The target is a DUF4019 domain-containing protein from Desulfocurvibacter africanus. Its binding site is a face of β-strands, where nonpolar side chains lie among charged ones, together with the adjoining helices.

Target sequence: MALFLSLFLMLDGPAYAARPGVPAAALEAAMDWLVLLDAGKYAESWTRAGRDFRQGLGKAEWARRMAAVRSELGANTSRKPIDARYARETEPAGAAGECLVILFGAVYEKVSYTTETLTLCREDGRWRVAGYFIR

The starting design, a 70-residue minibinder: MIKLKEMSEEKRKEIVSALLEEQIEEKDIKTKEDIEALAKEVKENFYGGFDTDELEEVAIEVLKEYFGFN

Folding the sequences together gives this model.
Amino acid sequence: MALFLSLFLMLDGPAYAARPGVPAAALEAAMDWLVLLDAGKYAESWTRAGRDFRQGLGKAEWARRMAAVRSELGANTSRKPIDARYARETEPAGAAGECLVILFGAVYEKVSYTTETLTLCREDGRWRVAGYFIR
Amino acid sequence: MIKLKEMSEEKRKEIVSALLEEQIEEKDIKTKEDIEALAKEVKENFYGGFDTDELEEVAIEVLKEYFGFN
């Protein structure tokens, strides 16, 4: 029925495809950070994250929780950016406090599809990880 | 700490909608209670600098709009 198809399209719809290109520096920062998680370098990933991330969760707690998550997933076998959303309307490009969210589709040995969602914000002229969510 | 309520309504909903996008596809949302449960789950599994009470509140707003609840 048309209603069912419309709901499906809204869930998978243009938001994934309609966004302008992800800023290269932000994507690079996100991917560099995720490589640390894939290598099991959780304490280093905390140190490399932004100030906001570090204030949200202590290093040891982050490492413990992410290790548990990763043990349930197994090794990452692929990852691809699938969408990005800017958290700005009229701010100049690269303004302090500018944030964006990048969505990644990922495959792990034990889980064939997972979405990893990173929030990155500008700190001192660089994109830094400010949030991470995985399901 | 990132203060979602200090952002414009459009900006904070855009950020939180992105965080919720895959959860919306996975969950069988039928009631306002389902919305509240999902918002709590997001709050509890988010790692980072958002104020988590604000995150939960904004998530409820976004989910209500998406699924048509008042």

All structures here, and all gains, losses and ties in binding, are computed rather than measured. Each design is made from the best so far, the incumbent, and compared with it.

Under K11F, predicted binding to the target is far better. In the binder's first helix, lysine rests against target A87 alone, whereas phenylalanine also reaches R88, E89 and C99. Nearby, binder S8 gains hydrogen bonds to target E89, and binder E14 a salt bridge to target R85. The broad ring probably covers this patch better than a flexible, charged chain can. The mutation is kept.

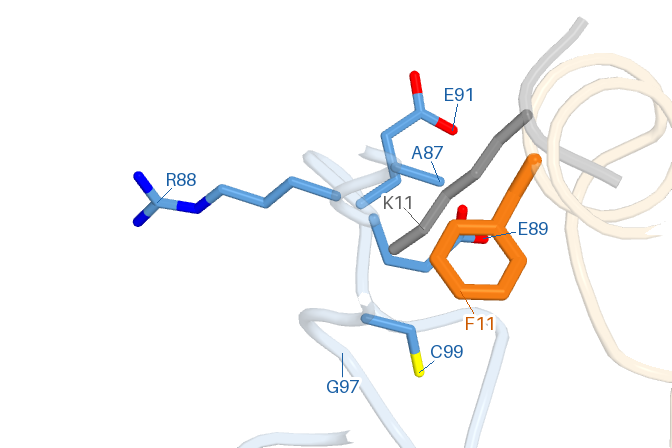
K11F, with the old side chain in gray, the new in orange, and target residues including A87, R88, E89 and C99 in blue. Throughout, dashed lines are the polar contacts of just the one model drawn; the text follows the consensus of the predictions, so the two can differ.

Following E14D/E21D, the modelled complex is far less stable. Both first-helix acids keep their charge but shorten: residue 14 loses its salt bridge to target R85 and its contact with A87, while residue 21 keeps its own bridge but no longer lies against target D83 and L103. Reach may matter at either position.

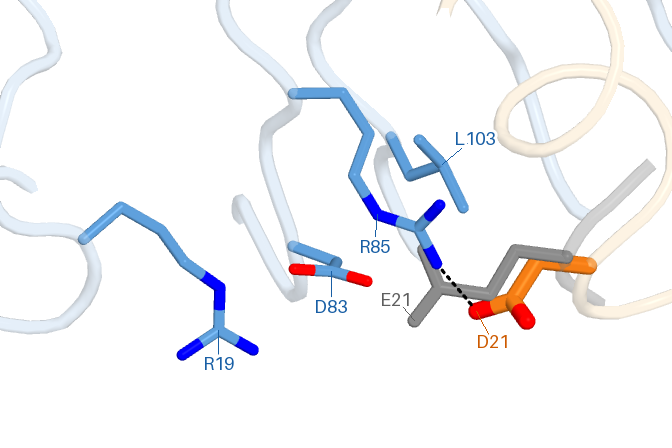
E21D beside target D83, R85 and L103.

It would seem that I15R leaves predicted affinity much lower. The first-helix isoleucine sits against target A87 and V101, and with arginine the binder cannot be placed reliably. A long, charged side chain presumably suits this nonpolar patch poorly.

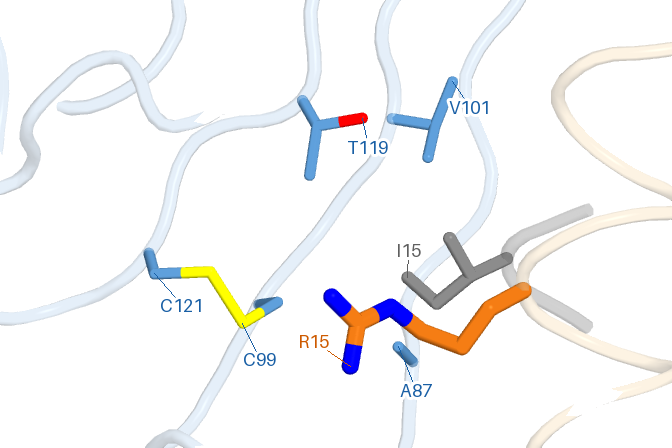
I15R among target A87, C99 and V101.

In the Q23K variant, computed recognition of the target is about equal to the incumbent's. The first-helix glutamine touches target F133 and hydrogen-bonds to R135; lysine leaves F133 but stays against R135 and bonds to its backbone. Binder L19 picks up F133, which may even the exchange. The incumbent stays.

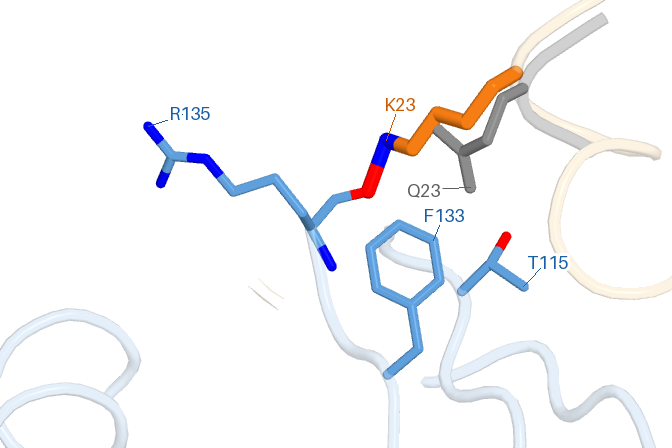
Q23K with target T115, F133 and R135.

E22Y/Q23E, when placed in the incumbent, favorably shifts predicted binding. At binder position 22, tyrosine gives up contact with target I82 and a hydrogen bond to Y113 to lie across L103, Y113 and T115, a plausible seat for a ring. Binder E23 trades glutamine's contacts for a salt bridge with target R135. Either could supply the gain, and both are carried forward.

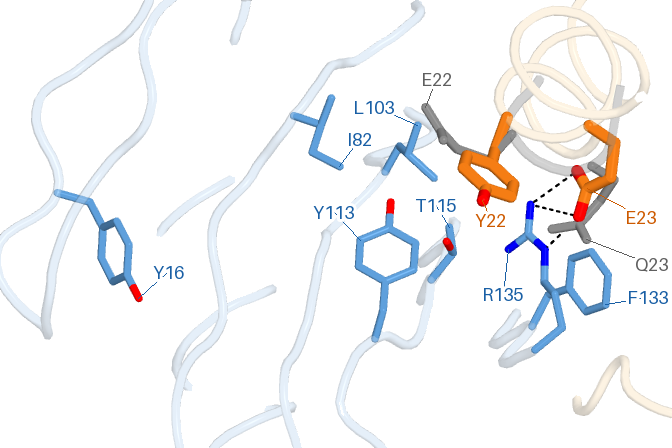
E22Y/Q23E with target L103, Y113, T115 and R135.

Under S17E, binding is expected to be better. Serine and glutamate alike only graze target R85 from the first helix, so direct contact does not explain the gain. Elsewhere, binder E14 gains a hydrogen bond to the backbone of target R88, and binder L20 and E41 meet target F133 and R135 respectively, while binder L19 leaves target T117. This design becomes the incumbent.

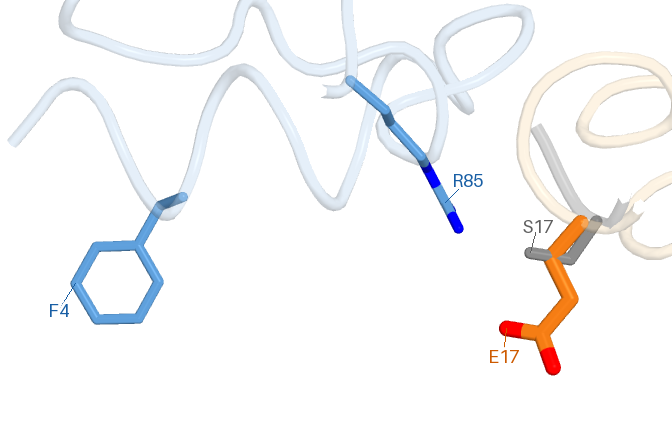
S17E near target F4 and R85.

Following F11H, the complex is predicted to be much less stable. Histidine still touches target A87, R88 and E89, and adds a hydrogen bond to the A87 backbone. It loses target C99, however, and binder S8 releases target E89. The smaller, more polar ring appears to fill the site less well.

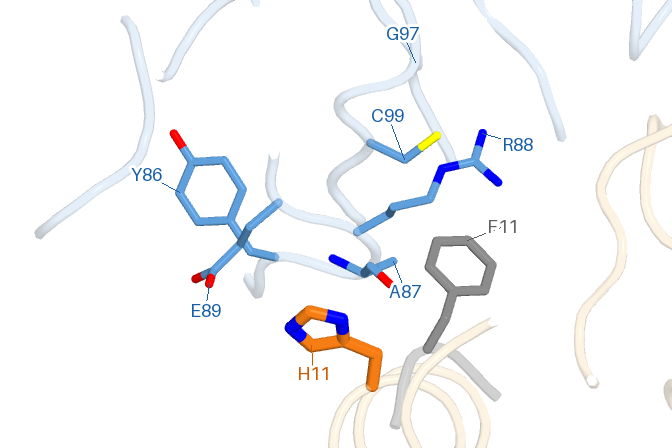
F11H with target A87, R88, E89 and C99.

It would seem that L20F/E21D leaves computed affinity far lower. Binder L20 leans on target F133, whereas phenylalanine finds no lasting partner. Aspartate at 21 retains the salt bridge to target R85 but loses the close fit against D83 and R85, and binder Y22 comes off target L103 and T115. The cost cannot be assigned to one mutation.

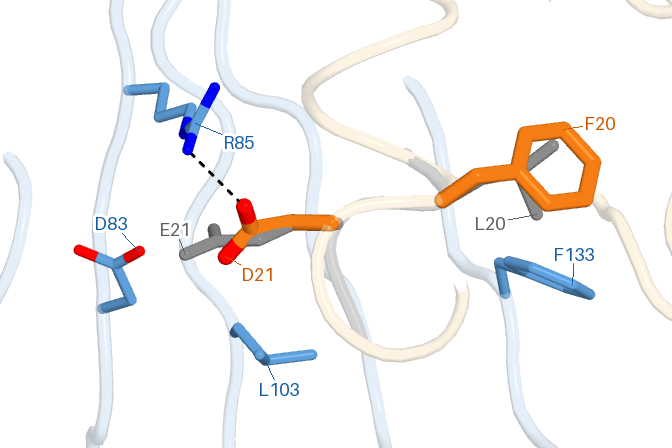
L20F/E21D with target D83, R85, L103 and F133.

In the M1N/E21Y variant, modelled recognition is far poorer than in the incumbent. The binder's first residue keeps its backbone hydrogen bonds to target D52 and Q55 but loses touch with G56. Tyrosine at 21 escapes the like charge of target D83 and lies against R85 and L103, yet forfeits the salt bridge, which may be worth more.

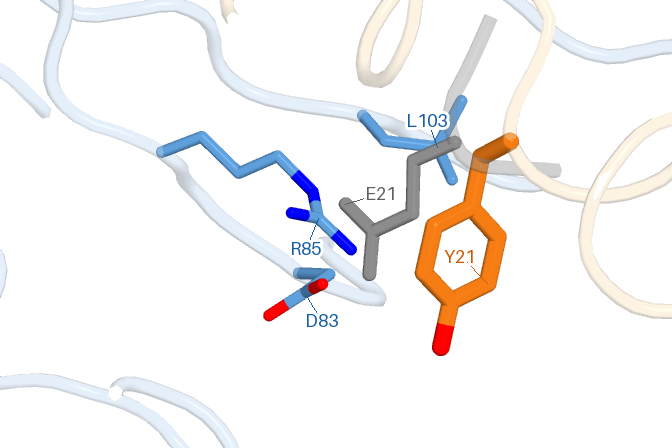
E21Y beside target D83, R85 and L103.

E10Q, when placed in the incumbent, leaves predicted binding about where it was. Neither side chain at this first-helix position engages the target steadily, so the charge probably matters little. The mutation is not retained.

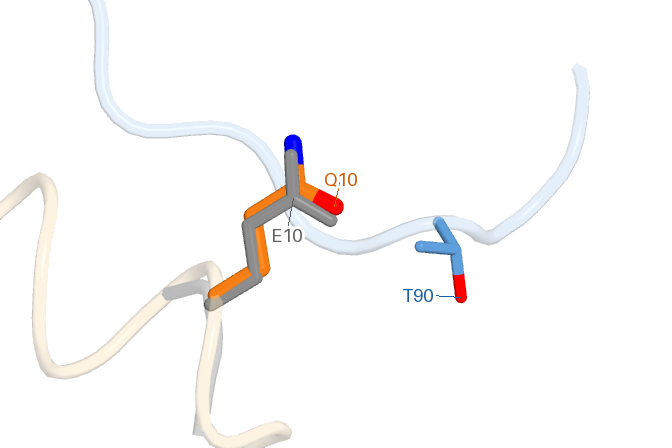
E10Q near target T90.

Under E14D/E25D, computed binding is far worse. Binder residue 14 still touches target A87 but loses its hydrogen bond to the R88 backbone, and residue 25, farther along the helix, loses its salt bridge to target R85. Each aspartate seems too short for its partner, although their separate costs are unknown.

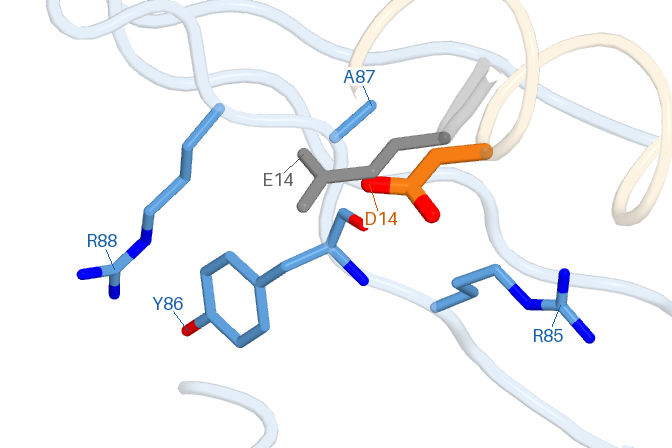
E14D with target R85, A87 and R88.

Following A18D, the modelled complex is far less stable. The alanine's methyl group tucks between the first helix and target R85 and V101; with aspartate, no dependable arrangement emerges. Burying a carboxylate beside valine probably costs more than the neighboring arginine can repay.

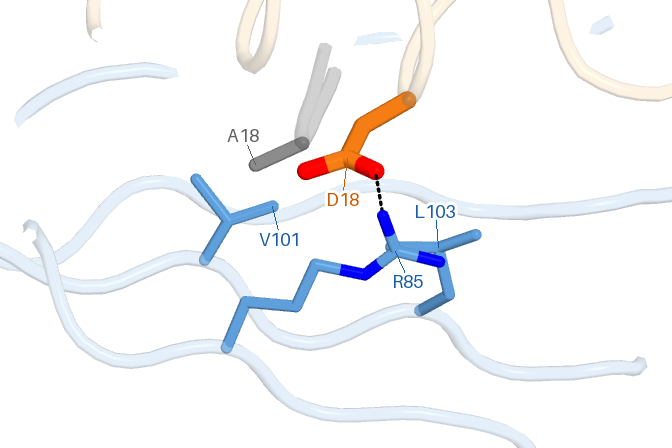
A18D among target R85, V101 and L103.

It would seem that F11I/E41A leaves predicted affinity much lower. Isoleucine holds target A87 and R88 but misses E89 and C99, and the hydrogen bonds from binder S8 disappear. In the binder's second helix, alanine at 41 gives up target R135. The losses around position 11 resemble those with histidine, but either mutation could be responsible.

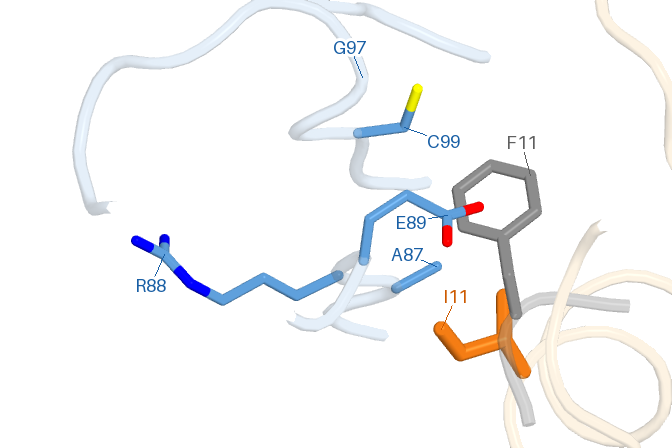
F11I with target A87, R88, E89 and C99.

In the A18W/N45V variant, recognition is expected to be far poorer. Tryptophan adds target T117 to alanine's contacts, while second-helix residue 45 stays on target F133 but loses its backbone hydrogen bond with I134. The whole binder shifts, perhaps to accommodate the bulky indole.

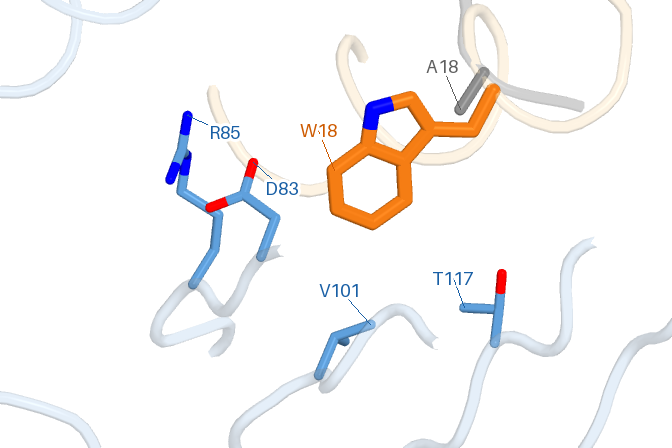
A18W with target R85, V101 and T117, the old binder superimposed on the new pose.

E17D, when placed in the incumbent, shifts predicted binding sharply for the worse. Aspartate forms a salt bridge with target R85, which glutamate only brushes, but binder E21 loses its fit against target D83, and binder Y22 against target T115. The new bridge may draw the helix out of position, though the contacts do not clearly explain so large a loss.

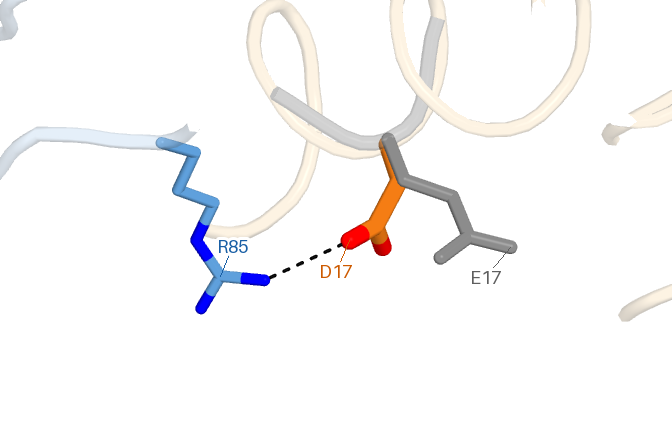
E17D beside target R85.

Under E26F, modelled binding is worse. Glutamate at the end of the first helix has no steady partner; phenylalanine reaches target F4, outside the main site, while binder E41 parts from target R135. The added nonpolar contact apparently does not make up for what is lost.

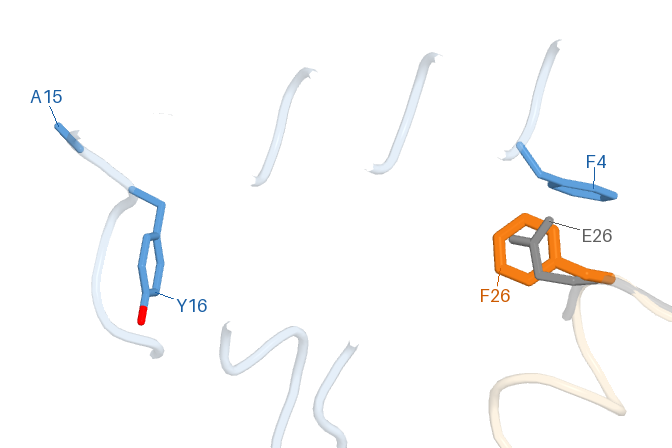
E26F with target F4, A15 and Y16.

Following E26I/G49N, the computed complex is much less stable, and its geometry too uncertain to read. In the incumbent, binder E26 is largely free, while loop residue G49 shares a backbone hydrogen bond with target A130. A side chain at 49 might disturb that close approach, but its effect is not isolated.

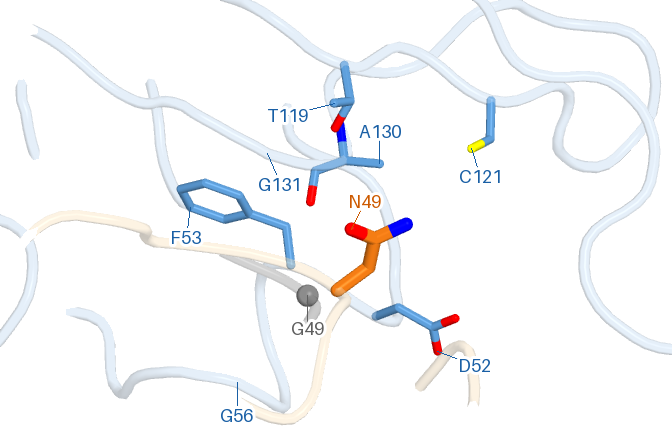
G49N among target D52, F53, A130 and G131.

It would seem that E21G/E41K leaves predicted affinity far lower. Glycine abandons target D83 and R85, salt bridge included, and tends to loosen a helix. Lysine at 41 only skims target R135, where glutamate makes close contact, possibly because the positive charges repel. Both may contribute.

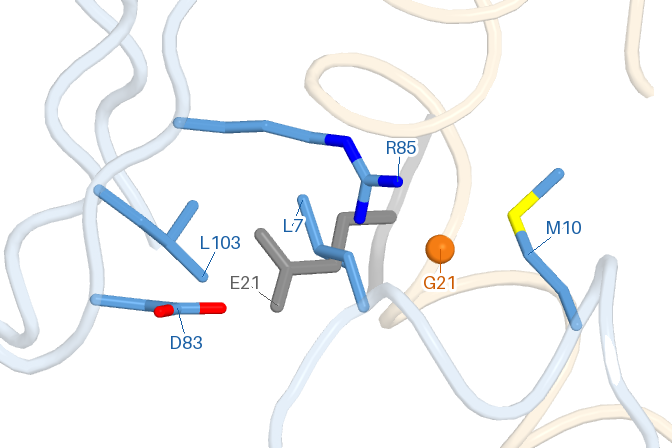
E21G beside target D83, R85 and L103.

In the G48Y variant, predicted recognition is far poorer than in the incumbent. This loop glycine lies lightly among target D52, F53, G56, L57, A130 and G131, and with tyrosine the binder finds no convincing placement. There is probably no room for a ring.

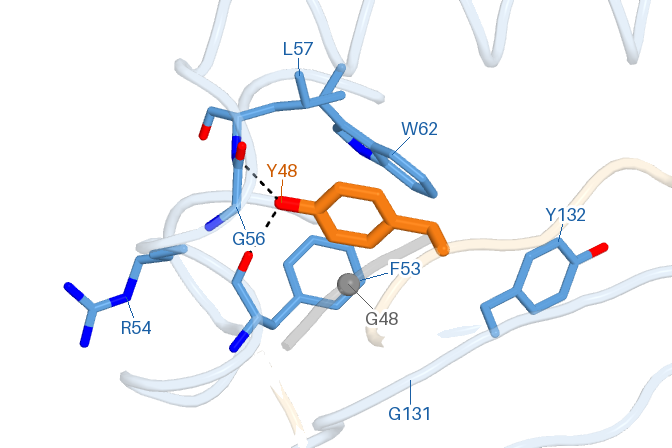
G48Y among target F53, G56, L57 and G131.

The best design overall carries K11F/S17E/E22Y/Q23E and is predicted to bind far better than the starting design.

Its sequence: MIKLKEMSEEFRKEIVEALLEYEIEEKDIKTKEDIEALAKEVKENFYGGFDTDELEEVAIEVLKEYFGFN

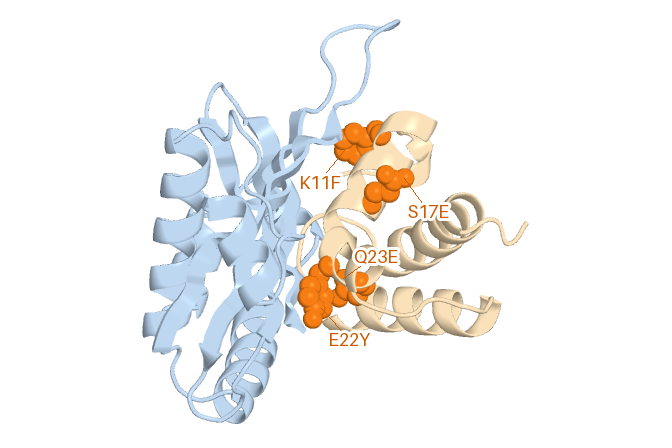
The final complex, with the target in pale blue, the binder in pale orange and the side chains that differ from the start as orange spheres.

The predictions favor a helix laid along the target's strands, with phenylalanine at binder position 11 spanning target A87, R88, E89 and C99, a nonpolar side chain at 15, and a small one at 18. They favor glutamate over serine or aspartate at 17 and, as a pair, tyrosine at 22 against target L103, Y113 and T115 with glutamate at 23 facing target R135. Binder glutamates 14, 21 and 25 seem worth keeping for their reach to target R88 and R85, though that evidence comes from combined mutations. Binder N45, Y47 and G49 complete the interface through backbone hydrogen bonds to target I134, Y132 and A130.

The predictions disfavor charge at binder positions 15 and 18, histidine at 11, a ring at 26 or 48, and probably shortened interface acids. An added hydrogen bond or salt bridge is no assurance of better predicted binding when the surrounding fit suffers.